Side-chain swaps in a nanobody against a PEBP family protein

A loop tryptophan, directly preceded by two aspartates, is the most distinctive residue of this site on the target, a PEBP family protein. An arginine, a second tryptophan and a proline-rich loop also line the site.

Target sequence: MSLDRPEHPDPYSLLPQVPSLQVTSESFSDGDALPDAQVFDDWGMTGGNTSPQLSWSGAPEGTTSYIVTCFDPDAPTPSGWWHWLLVGLPADTTSLPAGAGSGTDLPEGAFQVRNDFGNKRYDGAAPPAGDGPHRYMFAVQAIGGEPLGLDDSASAAATMGTAVGQILARGVITATFEVPAS

Starting nanobody (VHH) sequence: EVQLVESGGGVVQPGGSLRLSCAASGFTVSESKMYWYRQAAGIERELIASINAGGTTEYVDSVKGRFTISRDNSENTMYLQMNSLRAEDTGLYYCTARERDPSSYNYFDAIEYWGQGTLVTVSS

Predicted complex (target, then binder):
Amino acid sequence: MSLDRPEHPDPYSLLPQVPSLQVTSESFSDGDALPDAQVFDDWGMTGGNTSPQLSWSGAPEGTTSYIVTCFDPDAPTPSGWWHWLLVGLPADTTSLPAGAGSGTDLPEGAFQVRNDFGNKRYDGAAPPAGDGPHRYMFAVQAIGGEPLGLDDSASAAATMGTAVGQILARGVITATFEVPAS
Amino acid sequence: EVQLVESGGGVVQPGGSLRLSCAASGFTVSESKMYWYRQAAGIERELIASINAGGTTEYVDSVKGRFTISRDNSENTMYLQMNSLRAEDTGLYYCTARERDPSSYNYFDAIEYWGQGTLVTVSS
């Protein structure tokens, strides 16, 4: 298998363009290496498996909820790797503490959809050794219009496909992580 | 060579307590996620508890509040304290650990280490 792969385009550049949200994190700055706290804690990885702190602002009038996700477009699959999908955050939400992706203490009406590890939670970075740095893209997406009609049985793709026409704004903060070739 | 050796199993009355040990050699208990599984007769192994490198613990609902996973890094040993034991807790208890498989590009591939198990019997 060849490890010399073309760079994946920015997946959000391939979607309908929407206004920006401002997203920051106490856990890392945009473009930084992903902290150990955000790295996976299984499959021999030694990280903390803890979702980062996120703050955001600039949601448009008409926002009724938020979706927060973590997506790795650089994973060696045709459809990337979803690390986290948190749906139904109330419209007055402006931040999430570190560890919000554990599945405890979510606001009423919010739920997590099964990620590509198979869990309804945040699971951290675990890229293959020697595959180079992967991007871990944390997106906050303001949702408007009618309720999406989703529950936690939806797939990641079905979740985002159901929401795509109702995204009013998006902000993305990205960190990178690499497991060196041994 | 990695070895995991469980001990502490036995026969106990309902409501009783046992403490299981998982002694490790060739492997450092504080550096990776470790697990307890159990297997009742005729049933697939069931994950019951885990502890990650940072000390975060997780439990299945059926044992929450009754079982406590811990470790002693100086003894290189993981423990499972089992209180308020019930007949349905009867089974063979295994500890496990995983290491990253450096020869594999595949996700989910890890080298798994298992002990031989220690038998817990809760007799009514």

All structures and all judgments of binding came from computation, and none was measured. Residues were numbered sequentially along each chain, without an antibody scheme. Every swap was made in the binder, starting from the best design so far, called the incumbent.

1. R100H replaced a CDR3 arginine that lay against target Gly44 and Met45 and hydrogen-bonded to the backbone of target Pro127. With R100H in place, the binder was predicted to underperform the incumbent. The model could not place the variant reliably. Histidine may have been too short to reach between the two target loops.

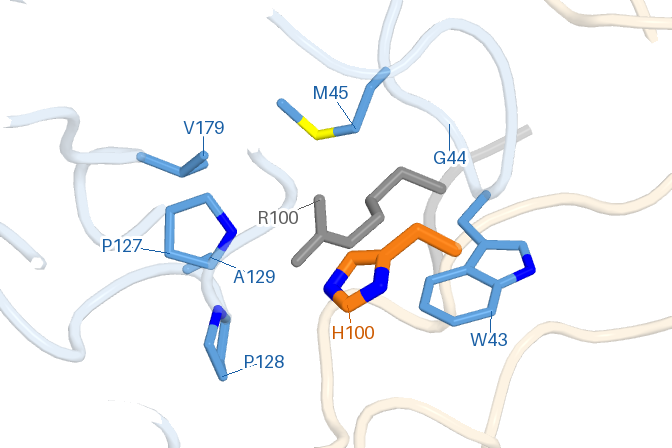
R100H near target Gly44, Met45 and Pro127, with the old side chain in gray, the new one in orange and target residues in blue. Only one of the repeated predictions is pictured each time, with dashes for its possible hydrogen bonds; some don't hold up in repeat predictions, and the text doesn't count them.

2. A110R put a long, charged side chain where a CDR3 alanine touched target Trp43. The modelled effect was to leave binding about as it was, and the swap was not kept. Arg110 still met Trp43, and binder Arg100 gained a backbone-to-backbone hydrogen bond with that residue, while binder Phe108 lost target Phe117. These changes may have offset each other.

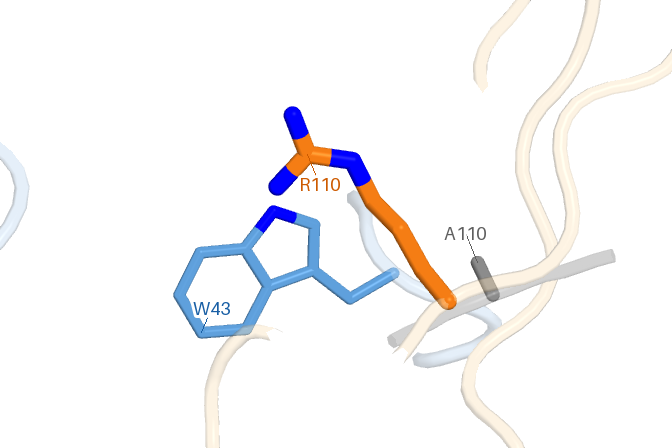
A110R beside target Trp43.

3. R100N exchanged the arginine spanning target Gly44, Met45 and Pro127 for a small amide. It left the binder's predicted hold looser than the incumbent's. No dependable pose emerged. Asparagine can donate hydrogen bonds, so polarity alone seemed a poor substitute for arginine's length and charge.

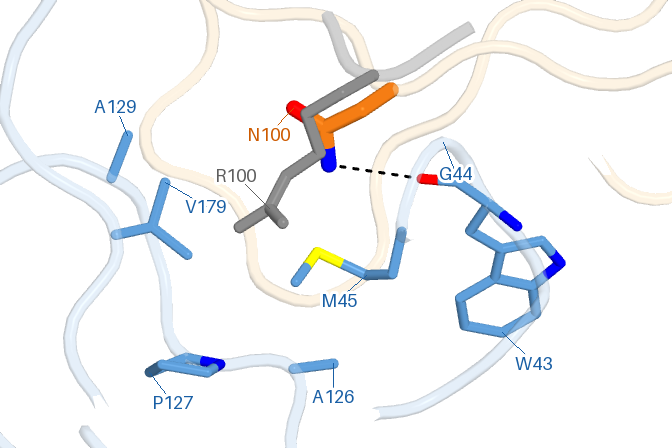
R100N with target Gly44, Met45, Ala126 and Pro127.

4. K33N removed a CDR1 lysine that rested on target Asp41 and Asp42 and formed a salt bridge with Asp41, despite the like charge of target Arg121 nearby. The swap was expected to weaken binding greatly. The variant's placement was uncertain, but the lysine's attraction to the acidic pair had probably outweighed any repulsion from Arg121.

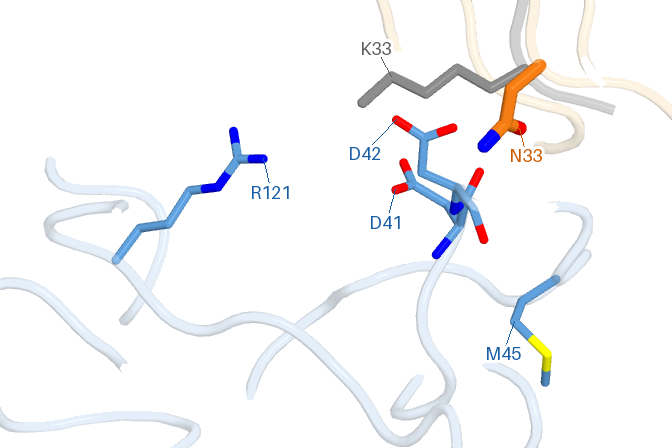
K33N laid onto the earlier design's pose, with target Asp41, Asp42 and Arg121.

5. E58K reversed the charge of a CDR2 glutamate that formed a salt bridge with target Arg121. Carrying this swap, the binder fell far below the incumbent in the prediction. No trustworthy complex was obtained. A lysine facing Arg121 would turn attraction into repulsion, and that repulsion was a likely cause.

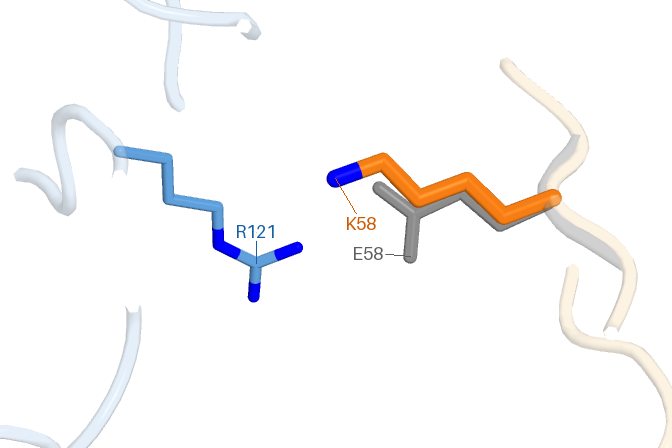
E58K superimposed on the earlier design's pose, with target Arg121.

6. N52S shortened a CDR2 asparagine that sat against target Asp41 and hydrogen-bonded to it. Its computed effect was to weaken binding sharply. The new contacts could not be established. Serine's hydroxyl reaches less far than the amide and may have fallen short of the carboxylate.

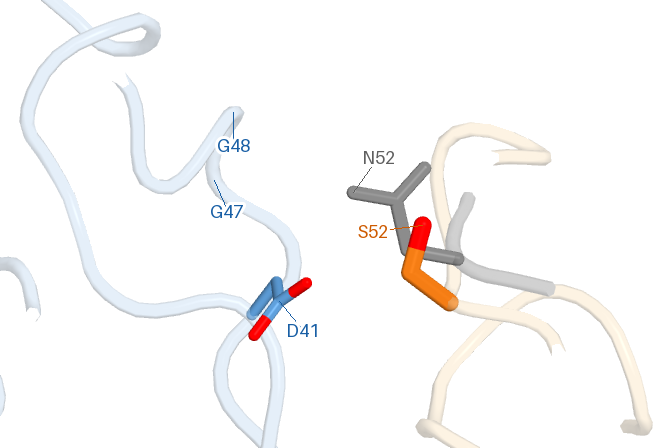
N52S near target Asp41, Gly47 and Gly48.

7. R98I substituted a branched hydrocarbon for the CDR3 arginine paired with target Asp42. It left the modelled grip on the target far looser, and the binder found no convincing position. Isoleucine offers neither charge nor side-chain hydrogen bonds, so Asp42 would presumably have been left in the interface without its salt-bridge partner.

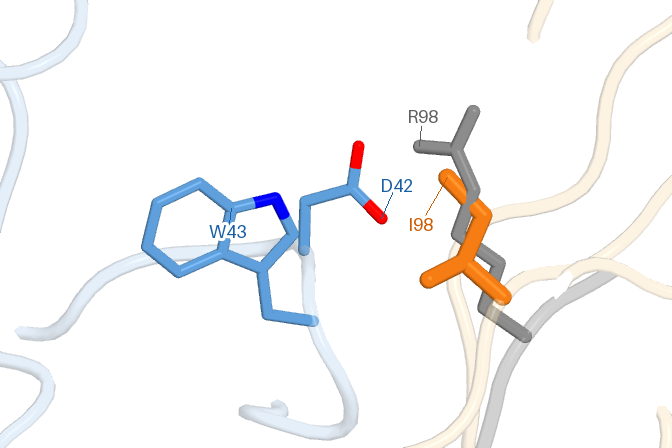
R98I with target Asp42 and Trp43.

8. R100V placed a compact nonpolar residue where arginine had contacted target Gly44, Met45 and the Pro127 backbone. It was expected to weaken binding, and the starting design remained the incumbent. The pose was again unresolved. Aromatic, polar and aliphatic replacements had all fared worse, suggesting a need for arginine's long reach and charged, hydrogen-bonding tip.

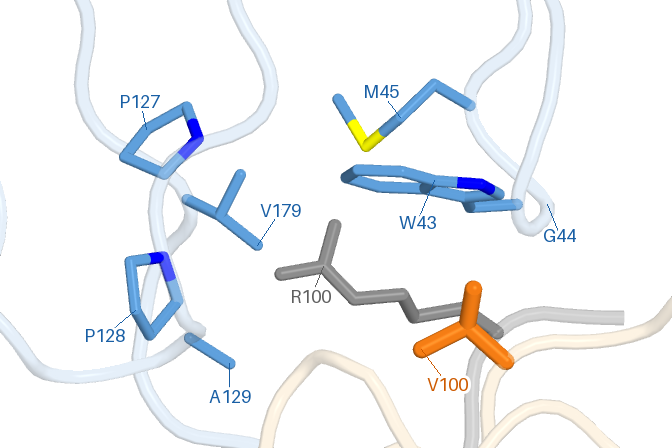
R100V laid onto the earlier design's pose, with target Gly44, Met45 and Pro127.

9. A110I enlarged the CDR3 alanine that touched target Trp43. With isoleucine there, the binder was predicted to outperform the incumbent and took its place. Ile110 lay against Trp43, probably covering more of the indole than a methyl group could. Binder Arg100 gained hydrogen bonds to the backbones of target Trp43 and Ala126, the former through its own backbone, while binder Tyr105 lost its contacts with target Pro76 and Asp131.

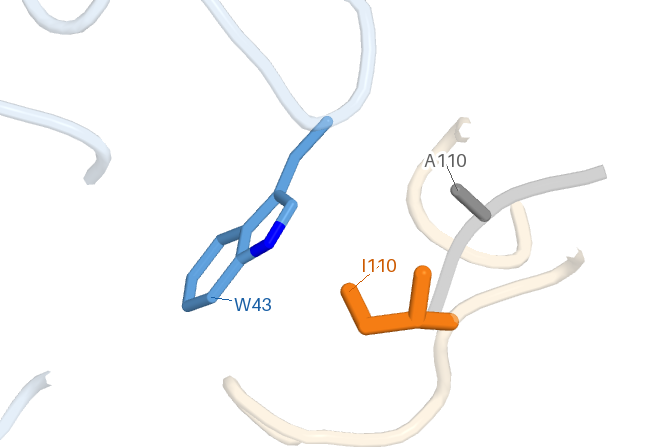
A110I beside target Trp43.

10. E31N neutralized a CDR1 glutamate that only grazed target Thr46. Its predicted effect on binding was negligible, so the incumbent stood. Asn31 brushed Thr46 just as lightly, consistent with a rim position where charge mattered little.

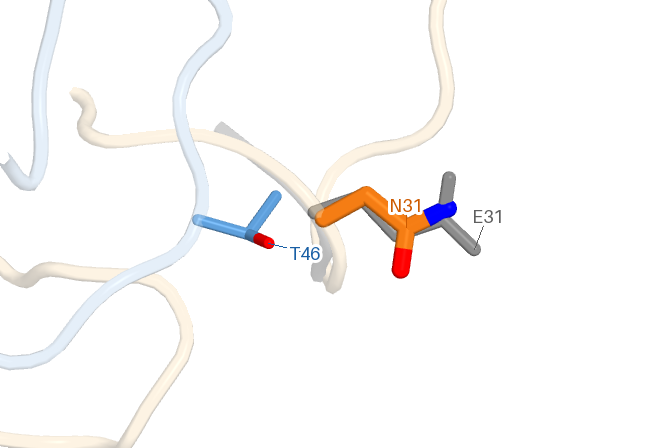
E31N near target Thr46.

11. Y105R replaced a CDR3 tyrosine that, in the incumbent, leaned on target Leu3. It left the computed hold tighter and was carried forward. Arg105 lay against target Met1, while binder Tyr107 gained contact with target Pro127 and a hydrogen bond to the backbone of target Ala126. No new salt bridge appeared, so the benefit may have come from a resettling of CDR3.

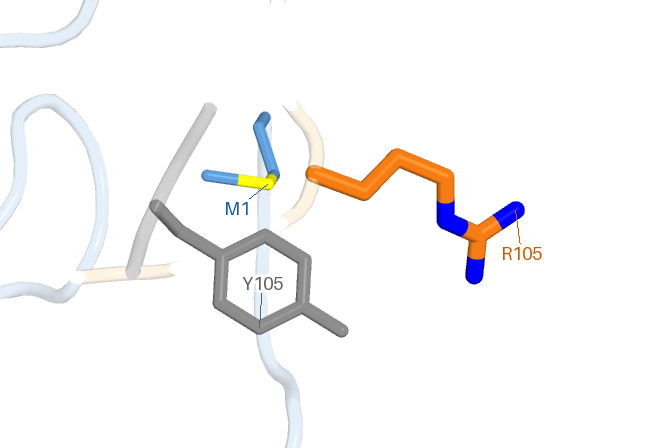
Y105R near target Met1, with the old binder laid onto the new pose.

12. F108G removed the CDR3 ring that nestled against target Trp43 and Trp81. It was expected to weaken binding and was not retained. Gly108 scarcely reached Trp43, and binder Arg100 and Tyr107 both lost their hydrogen bonds to target Ala126. In this version of the loop, the ring probably helped to position its neighbours as well as covering the tryptophans.

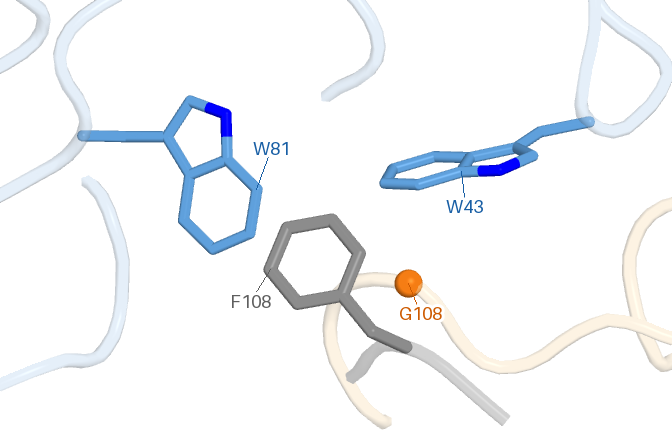
F108G with target Trp43 and Trp81.

13. I110V trimmed one carbon from the isoleucine resting on target Trp43. With valine in place, the modelled binder underperformed the incumbent. Val110 still touched Trp43, but binder Tyr35 no longer packed against target Asp42. The hydrogen bonds from binder Arg100 to target Trp43 and from binder Tyr107 to target Ala126 also disappeared, suggesting that the extra bulk had helped to seat this particular design.

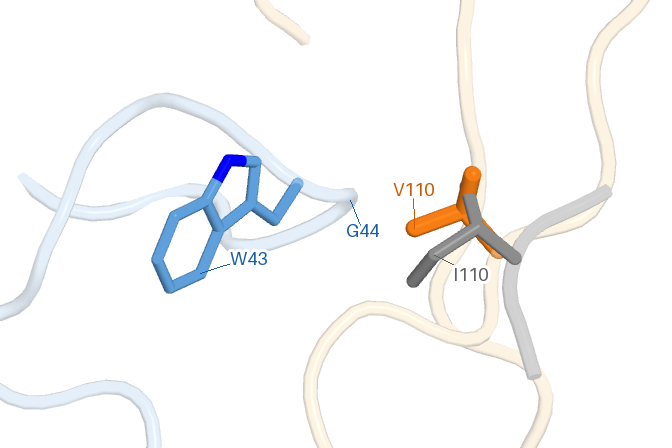
I110V with target Trp43 and Gly44, the old binder laid onto the new pose.

14. Y107P exchanged a CDR3 tyrosine that lay across target Pro76, Pro127 and Pro128 and hydrogen-bonded to the backbone of target Ala126. Its computed effect was to strengthen binding, and the design became the incumbent. Pro107 kept only the contact with Pro128, so the contacts did not explain the gain. Proline restricts the backbone and may have held CDR3 closer to its bound shape.

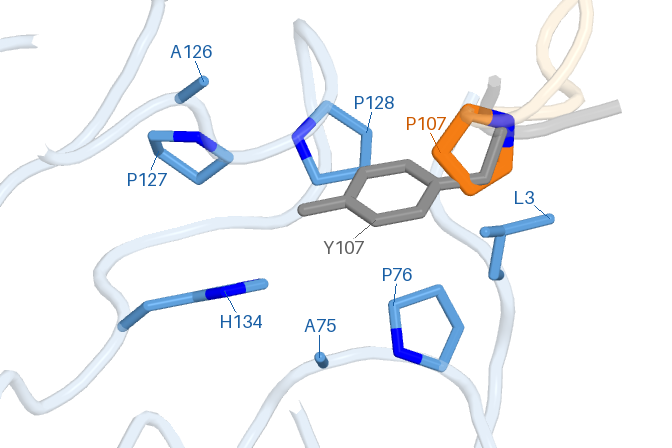
Y107P among target Pro76, Ala126, Pro127 and Pro128.

15. S32L+G54R changed a CDR1 serine and a CDR2 glycine, neither in steady contact with the target. The pair left the predicted hold tighter, and both swaps were kept. Leu32 skimmed target Gly44, Arg54 stretched along target Thr46, Gly47 and Gly48, and binder Arg105 lost target Met1. Glycines leave the backbone accessible to a long side chain, which may have suited arginine, but neither swap was tested alone and the credit could not be divided.

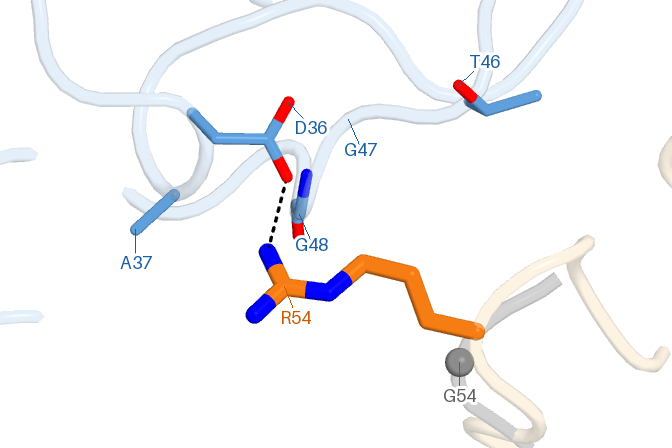
G54R with target Asp36, Ala37, Thr46, Gly47 and Gly48.

16. E58Q turned the glutamate paired with target Arg121 into a neutral amide of similar size. It was expected to leave binding essentially unchanged, and Glu58 stayed. Gln58 made no lasting target contact, and binder Lys33 now sat near the like charge of Arg121. Set beside design 5, this suggested that the salt bridge was dispensable, at least here, whereas a positive charge was costly.

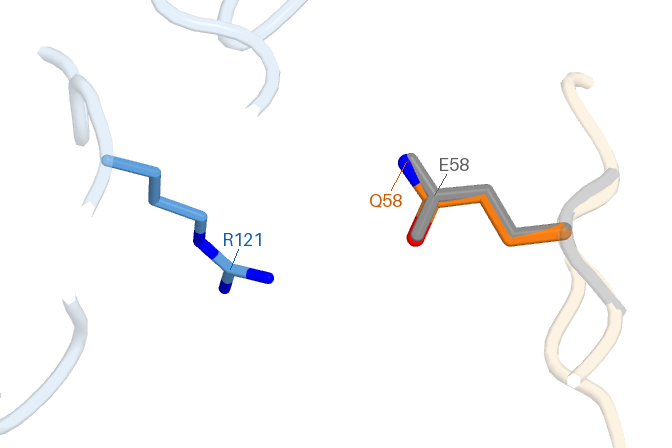
E58Q near target Arg121.

17. I110V again shortened the isoleucine on target Trp43, now in a binder carrying Leu32, Arg54 and Pro107. With this swap, the binder roughly matched the incumbent in the prediction and did not displace it. Val110 stayed on Trp43, binder Arg105 regained target Met1, and the losses of design 13 did not recur. The intervening swaps may have made the pose less dependent on bulk at this position.

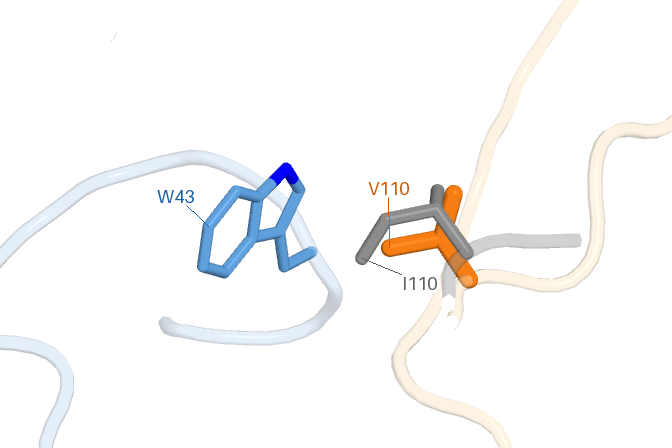
I110V beside target Trp43.

18. F108G removed the ring lying against target Trp43 and Trp81 from the same incumbent. Its modelled effect was to leave binding about level, and Phe108 was retained. Gly108 had no persistent target contact, while binder Arg105 again reached target Met1. In contrast to design 12, no hydrogen bonds were lost, perhaps because the swaps adopted since then supported the pose without the ring.

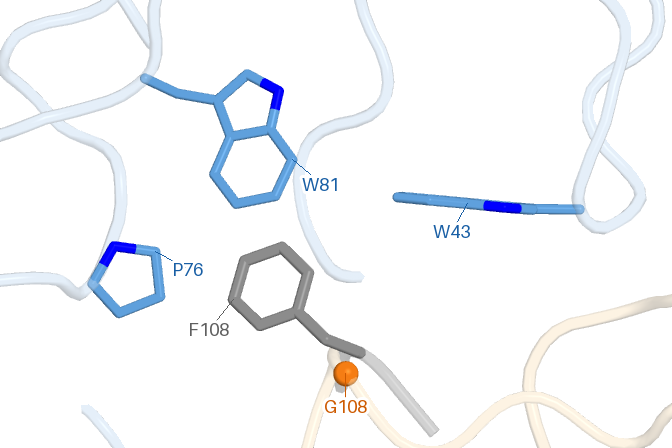
F108G with target Trp43, Pro76 and Trp81.

The best design overall was design 15, which carried S32L+G54R+Y105R+Y107P+A110I. Its predicted binding was far better than that of the starting nanobody, and its interface was modelled with confidence.

Final sequence: EVQLVESGGGVVQPGGSLRLSCAASGFTVSELKMYWYRQAAGIERELIASINARGTTEYVDSVKGRFTISRDNSENTMYLQMNSLRAEDTGLYYCTARERDPSSRNPFDIIEYWGQGTLVTVSS

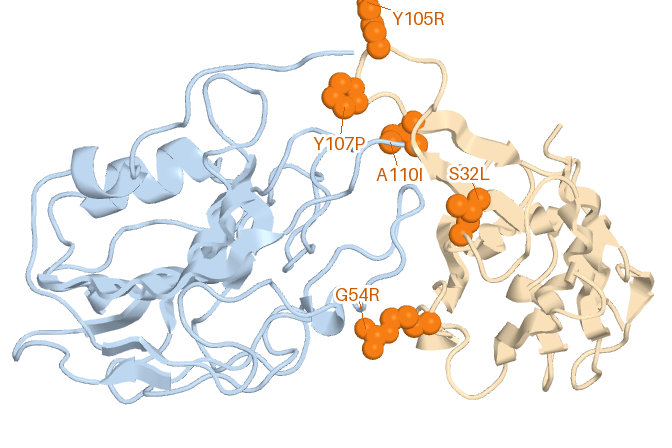
The whole final complex, with the target in pale blue, the binder in pale orange and the side chains that differ from the start as orange spheres.

The predictions favored a binder that surrounded target Asp41 and Asp42 with positive charges and hydrogen-bond donors. Binder Lys33 and Asn52 engaged Asp41 and binder Arg98 engaged Asp42, and the swap tried at each was very costly. Binder Tyr35 also bonded to Asp42 but was never varied. At binder position 100, arginine linked target Trp43 to the backbone of target Ala126 and Pro127 and was preferred to every shorter residue tried.

Against target Trp43, the predictions favored binder Ile110 and Phe108, although valine and glycine, respectively, were each tolerated in the final background. They also favored proline at binder position 107, arginine at 105, and Leu32 together with Arg54 along the target's glycine-rich loop. Binder position 58 accepted an acid or a neutral amide. The changes to avoid, by these predictions, were a positive charge at that position facing target Arg121, a shorter residue in place of binder Arg100, and the loss of the side chains that met the two aspartates.